# Substitutions in a minibinder against a GIY-YIG nuclease family protein

The target was a GIY-YIG nuclease family protein from Acidobacteriaceae.

Target sequence: MNTRKAAIREFKERAVPRGIFAVRCKATGSVWVDSSPNLTAAKNGLWFMLRTGSHRDKQLQAEWKERSEEQFAFEVLEELDPDTPALAVDDELKAKKAAWIEELKAKAIQK

Starting binder: SKEELLKLLKKAIKFAKKEGLEEAAEKFEKAYELTKNNELSDEEFEEYLNVVEYFRDYGGFENQ

Every structure and reported effect here came from computational prediction rather than measurement.

## K27H

Modelling K27H gave unaltered binding to the target. In the binder's second helix, Lys27 had rested against target Phe48 and Thr52. Histidine kept only the Phe48 contact, so reaching Thr52 from here appeared dispensable. The starting design remained the current lead.

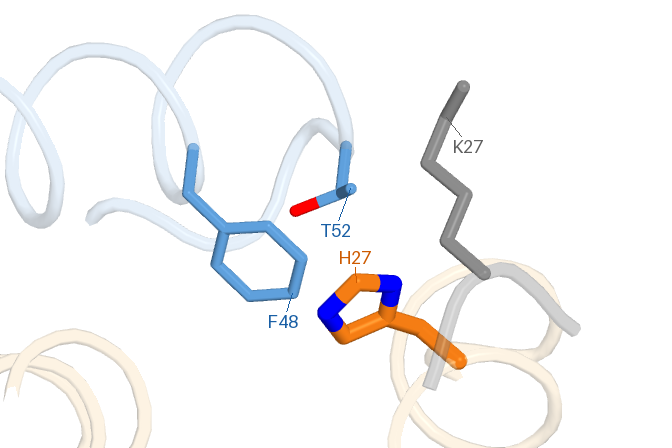
K27H beside target Phe48 and Thr52, with the old side chain gray, the new one orange and target residues blue. These views use one predicted model apiece and draw its polar contacts as dashes; a bond that most other predictions lack is treated as absent in the text.

## Y54N

For Y54N, predicted binding worsened. Tyr54, in the binder's third helix, had lain across target Ala42, Gly45, Leu46 and Met49. The variant could not be placed reliably, but a small polar amide probably covered this nonpolar patch poorly. The tyrosine stayed.

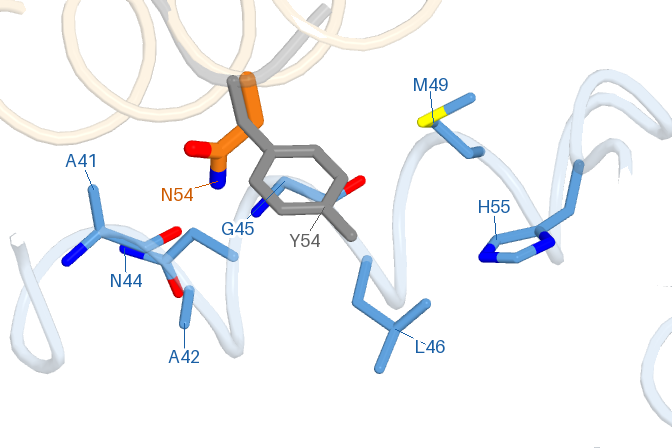
Y54N laid onto the earlier pose, near target Ala42, Gly45, Leu46 and Met49.

## F28Y and Y58F

The F28Y/Y58F candidate was a weaker predicted binder than the current lead and was dropped. Binder Phe28 had touched target Phe48, and binder Tyr58 had touched target Lys111. One ring gained a hydroxyl and the other lost one, but the new pose was uncertain and neither change could be singled out.

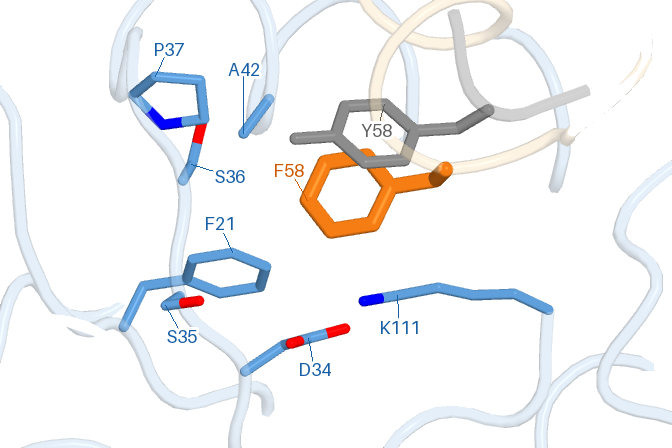
Y58F with target Asp34, Pro37 and Lys111.

## Y54R

With Y54R, the binder was expected to bind less readily, so Tyr54 was retained. No dependable pose emerged. Arginine is long, but its flexible, charged side chain was presumably a poor replacement for a flat ring over target Gly45 and Leu46.

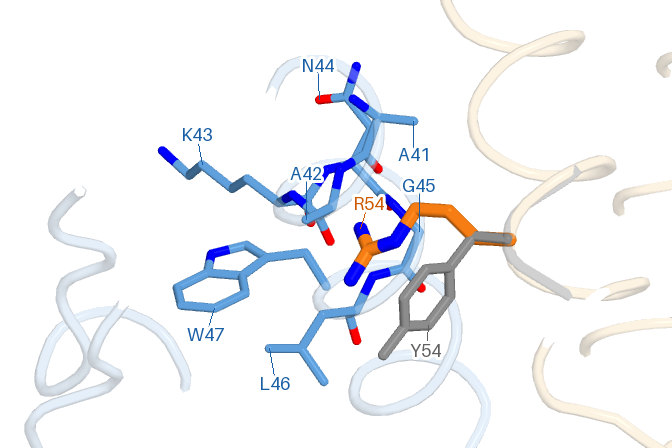
Y54R superimposed on the earlier pose, near target Ala42, Gly45 and Leu46.

## L21R and D42L

The modelled interaction suffered with L21R and D42L, and both were discarded. Binder Leu21 sat in a loop against target Ser54, while binder Asp42 had no steady target contact. A charge at 21 or the loss of an acid from the third helix could have been responsible; the uncertain pose left this open.

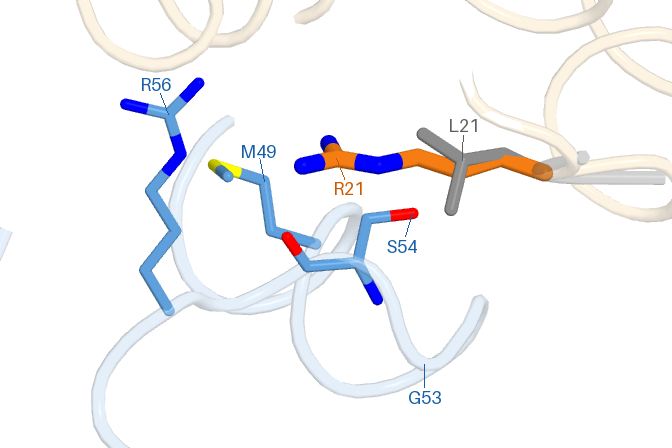
L21R laid onto the earlier pose, near target Ser54 and Arg56.

## A24R and D42N

Predictions for A24R with D42N showed impaired binding, and the pair was set aside. Binder Ala24 had nestled against target Phe48 and Thr52, where arginine may have been too bulky. However, the complex was not confidently modelled, and the substitution at binder Asp42, away from the contacts, could also have mattered.

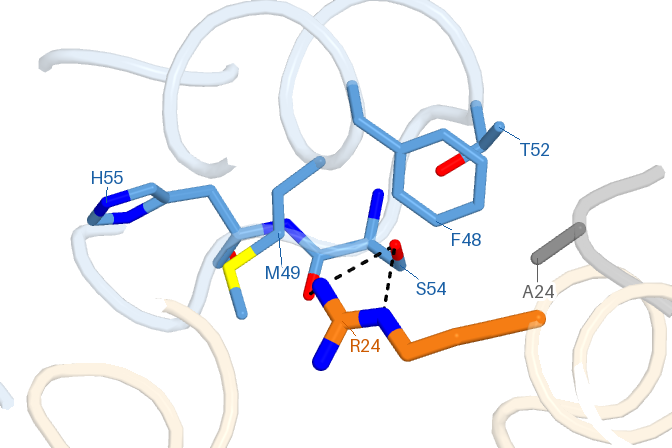
A24R with target Phe48, Met49 and Thr52.

## F45Y and Y58H

For F45Y with Y58H, predicted binding held, leaving the current lead unchanged. Binder position 45 made no steady target contact with either ring. Binder His58 met target Lys111 as tyrosine had, suggesting that a smaller polar ring could serve there.

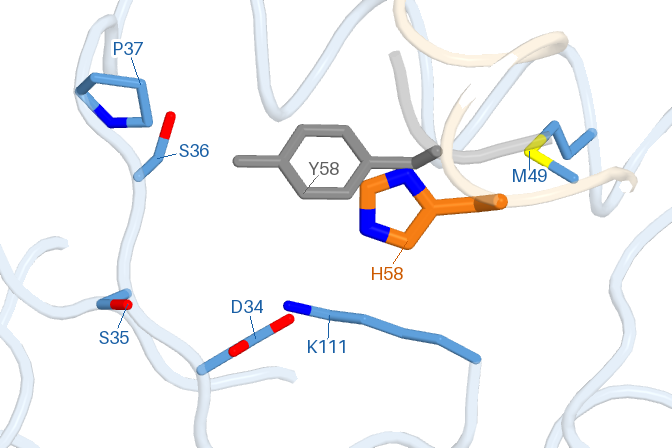
Y58H with target Asp34, Met49 and Lys111.

## E47H

The E47H candidate was essentially no different from the current lead in computed binding and was not kept. Binder Glu47 had only grazed target Asn44, and histidine made no lasting contact, so the acid seemed to contribute little.

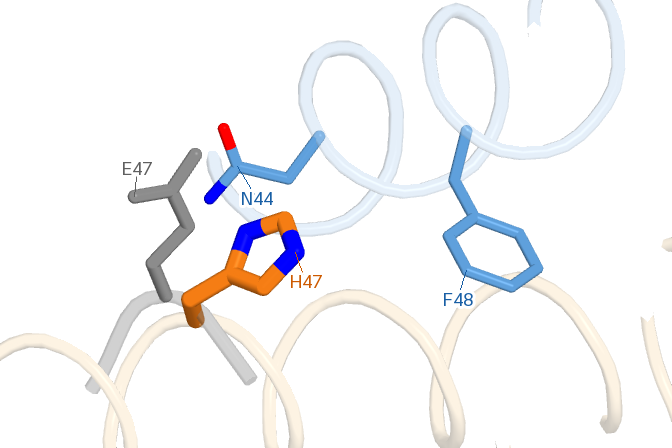
E47H near target Asn44 and Phe48.

## E47D, L49R and Y54D

Carrying E47D, L49R and Y54D, the binder was predicted to bind less readily and went no further. Its placement was unreliable. Binder Glu47 and Leu49 had made little or no target contact, so trading Tyr54 for a short acid over a nonpolar patch was the likeliest cause, though it was not isolated.

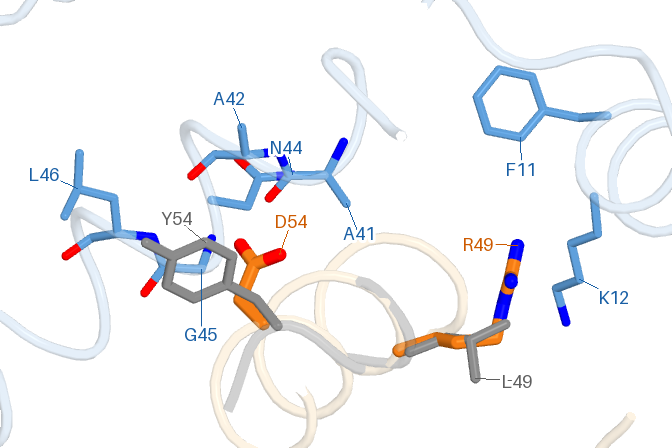
Y54D and L49R laid onto the earlier pose, with target Phe11, Lys12, Gly45 and Leu46.

## V51I

The predicted interaction benefited from V51I, and this candidate became the current lead. In the binder's third helix, isoleucine touched target Asn44 and Phe48 just as valine had. Its extra carbon probably filled the space beside the target ring more snugly while preserving a branched, nonpolar shape.

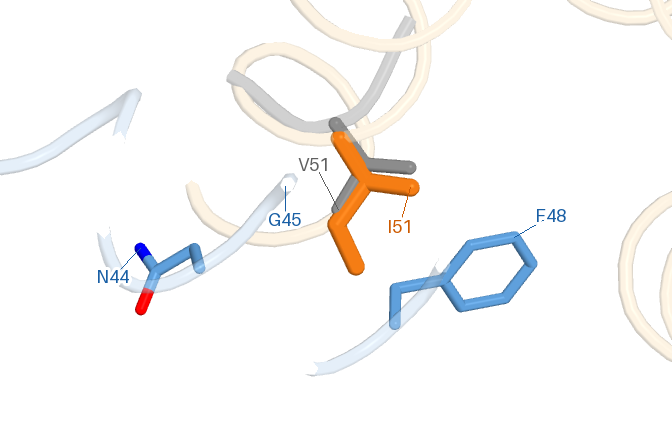
V51I with target Asn44, Gly45 and Phe48.

## F28A and E53I

Modelling F28A with E53I gave greatly impaired binding, so neither was adopted. Alanine removed the binder ring that had met target Phe48 and may also have loosened the binder's own packing. Binder Glu53 had lacked steady target contacts, but with no trustworthy pose, its replacement could not be excluded as a cause.

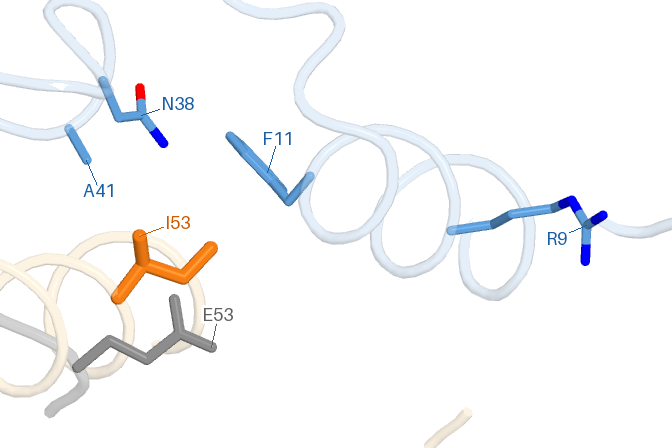
E53I with target Arg9, Phe11, Asn38 and Ala41.

## L21F and Y48W

With L21F and Y48W, predicted binding improved, and both joined V51I in the current lead. Binder Phe21 kept leucine's contact with target Ser54. Binder Trp48 reached target Phe48, which the tyrosine had not steadily touched. The larger indole offered a plausible explanation, although the two substitutions were not tested separately.

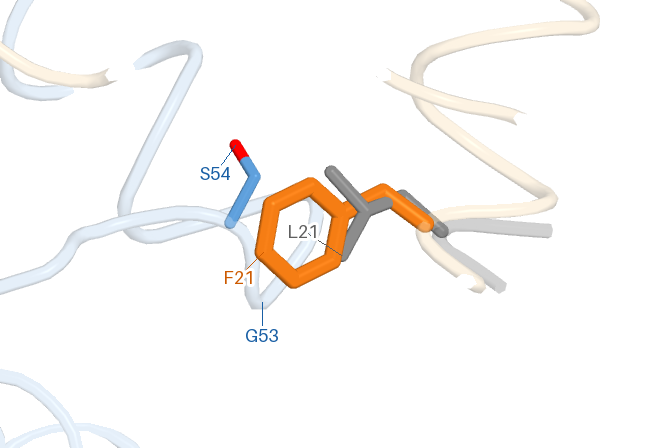
L21F beside target Gly53 and Ser54.

## I51H and F55I

The I51H/F55I candidate was a far weaker predicted binder than the current lead and was abandoned. Binder Ile51 had fitted against target Asn44 and Phe48, and binder Phe55 against target Met49. The docking became uncertain, perhaps because a polar ring at 51 and a smaller side chain at 55 disturbed neighbouring nonpolar contacts.

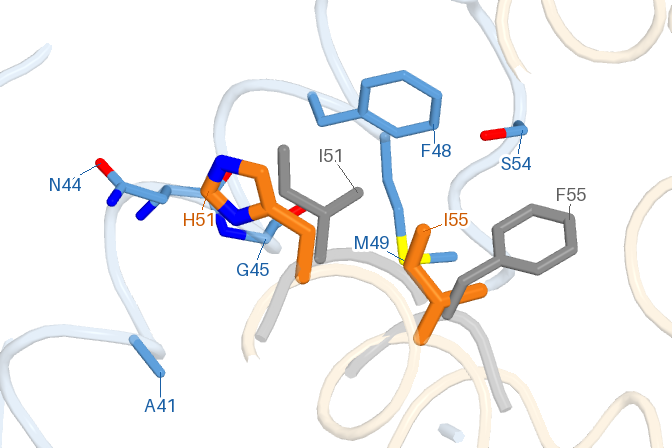
I51H and F55I superimposed on the earlier pose, near target Asn44, Phe48 and Met49.

## F21L, A24T and Y54V

With F21L, A24T and Y54V, the binder was expected to bind less readily, and the current lead stood. Binder Leu21 still touched target Ser54. Binder Thr24 met target Phe48 and hydrogen-bonded to Thr52, while binder Tyr58 picked up target His55.

Binder Val54, however, reached only target Ala41 and Gly45, giving up Ala42, Leu46 and Met49. That lost coverage may have outweighed the gains, consistent with the other replacements of Tyr54.

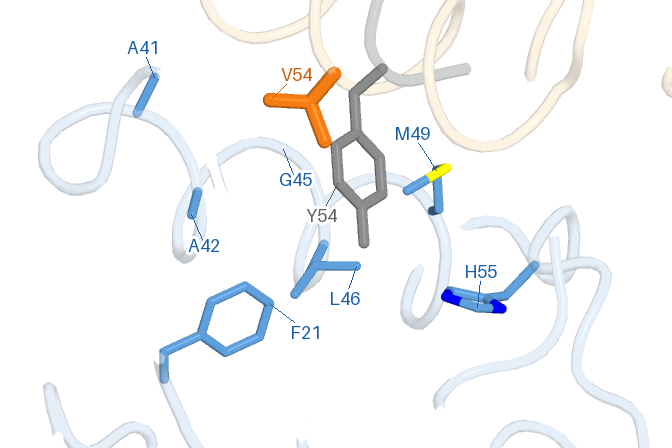
Y54V with target Ala41, Gly45, Leu46 and Met49.

## E23N, N50E and I51Y

The modelled interaction suffered badly with E23N, N50E and I51Y, and none was carried forward. Binder Asn23 retained the contact with target Thr52. Binder Glu50 stayed on target Ala41 and added a hydrogen bond to Asn44, and binder Tyr51 still met target Asn44 and Phe48.

The losses lay elsewhere: binder Ala24 left target Phe48 and Thr52, and binder Tyr54 left target Ala42. The bulky Tyr51 may have propped the surfaces apart.

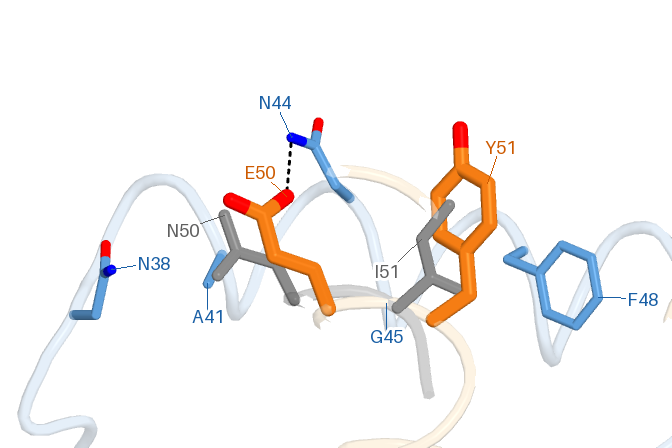
I51Y and N50E with target Ala41, Asn44 and Phe48.

## F28L

Predictions for F28L showed roughly unaltered binding, so the current lead kept its phenylalanine. Binder Leu28 preserved the contact with target Phe48, suggesting that nonpolar bulk sufficed without aromaticity. Binder Asn50 also gained a contact with target Asn44, while binder Tyr58 lost one with target Ile109.

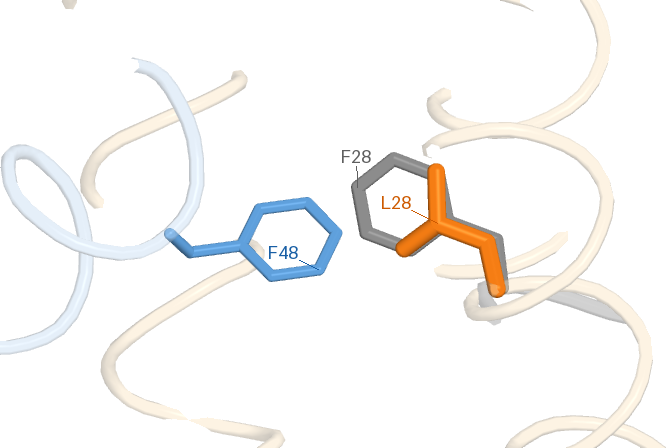
F28L beside target Phe48.

## N50S

For N50S, computed binding held, and the substitution was not taken up. Serine in the binder's third helix touched target Ala41 as asparagine had and added a hydrogen bond to target Asn44. That bond brought no evident gain, possibly because it merely replaced bonds to water.

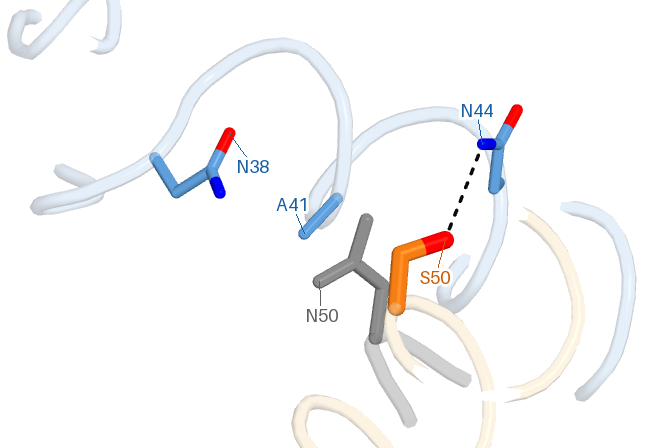
N50S near target Asn38, Ala41 and Asn44.

## F21M, E39L and N50K

The F21M/E39L/N50K candidate was a stronger predicted binder than the current lead and replaced it. Binder Met21 kept the contact with target Ser54, and binder loop position 39 remained without a steady partner. The long chain of binder Lys50 lay along target Asn44 as well as Ala41.

Binder Glu19 also formed a salt bridge with target Arg56, while binder Tyr58 lost a hydrogen bond to target Asp34 and its contact with Ile109. The wider reach at 50 and the salt bridge may have helped, but no single substitution could be credited.

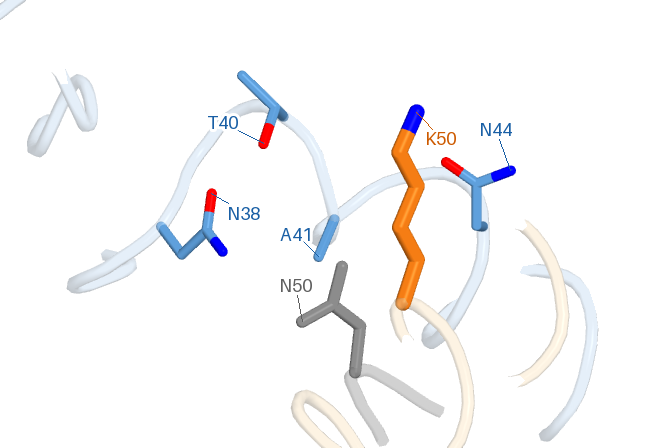
N50K with target Asn38, Ala41 and Asn44.

## The final design and what the predictions favored

This last candidate was the best overall, carrying L21M, E39L, Y48W, N50K and V51I relative to the start. Its predicted binding was far better than the starting design's, and its interface was confidently modelled.

Final binder: SKEELLKLLKKAIKFAKKEGMEEAAEKFEKAYELTKNNLLSDEEFEEWLKIVEYFRDYGGFENQ

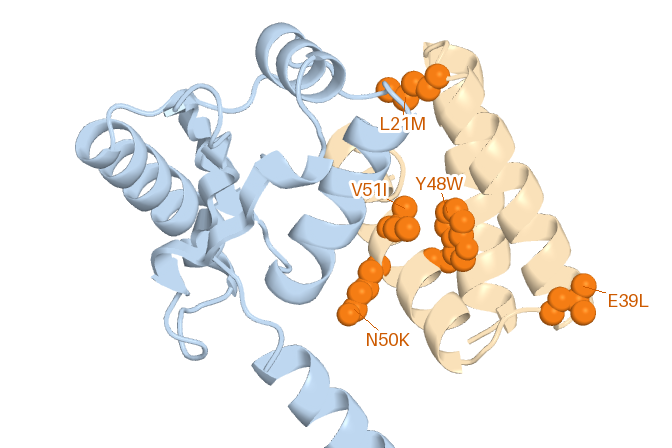
The whole final complex, with the target pale blue, the binder pale orange and side chains that differ from the start as orange spheres.

The predictions favored close, largely nonpolar coverage of the target helix spanning Ala41 to Thr52. Around target Phe48, that meant a small residue at binder 24, phenylalanine or leucine at 28, tryptophan at 48 and isoleucine at 51, the only one shown to help on its own. Binder Tyr54 covered target Ala42, Gly45, Leu46 and Met49, with binder Phe55 also on Met49.

The edges appeared more flexible. Histidine was tolerated at binder 27, 47 and 58, and serine at 50. The best design used methionine at 21 against target Ser54 and lysine at 50, while its Glu19 paired with target Arg56 and its Tyr58 hydrogen-bonded to that residue's backbone.

The predictions argued most clearly against small or charged replacements for binder Tyr54. Evidence from combined substitutions also discouraged arginine at binder 21 or 24, alanine or tyrosine at 28, polar rings at 51 and shrinking Phe55. Added hydrogen bonds did not appear to make up for lost packing.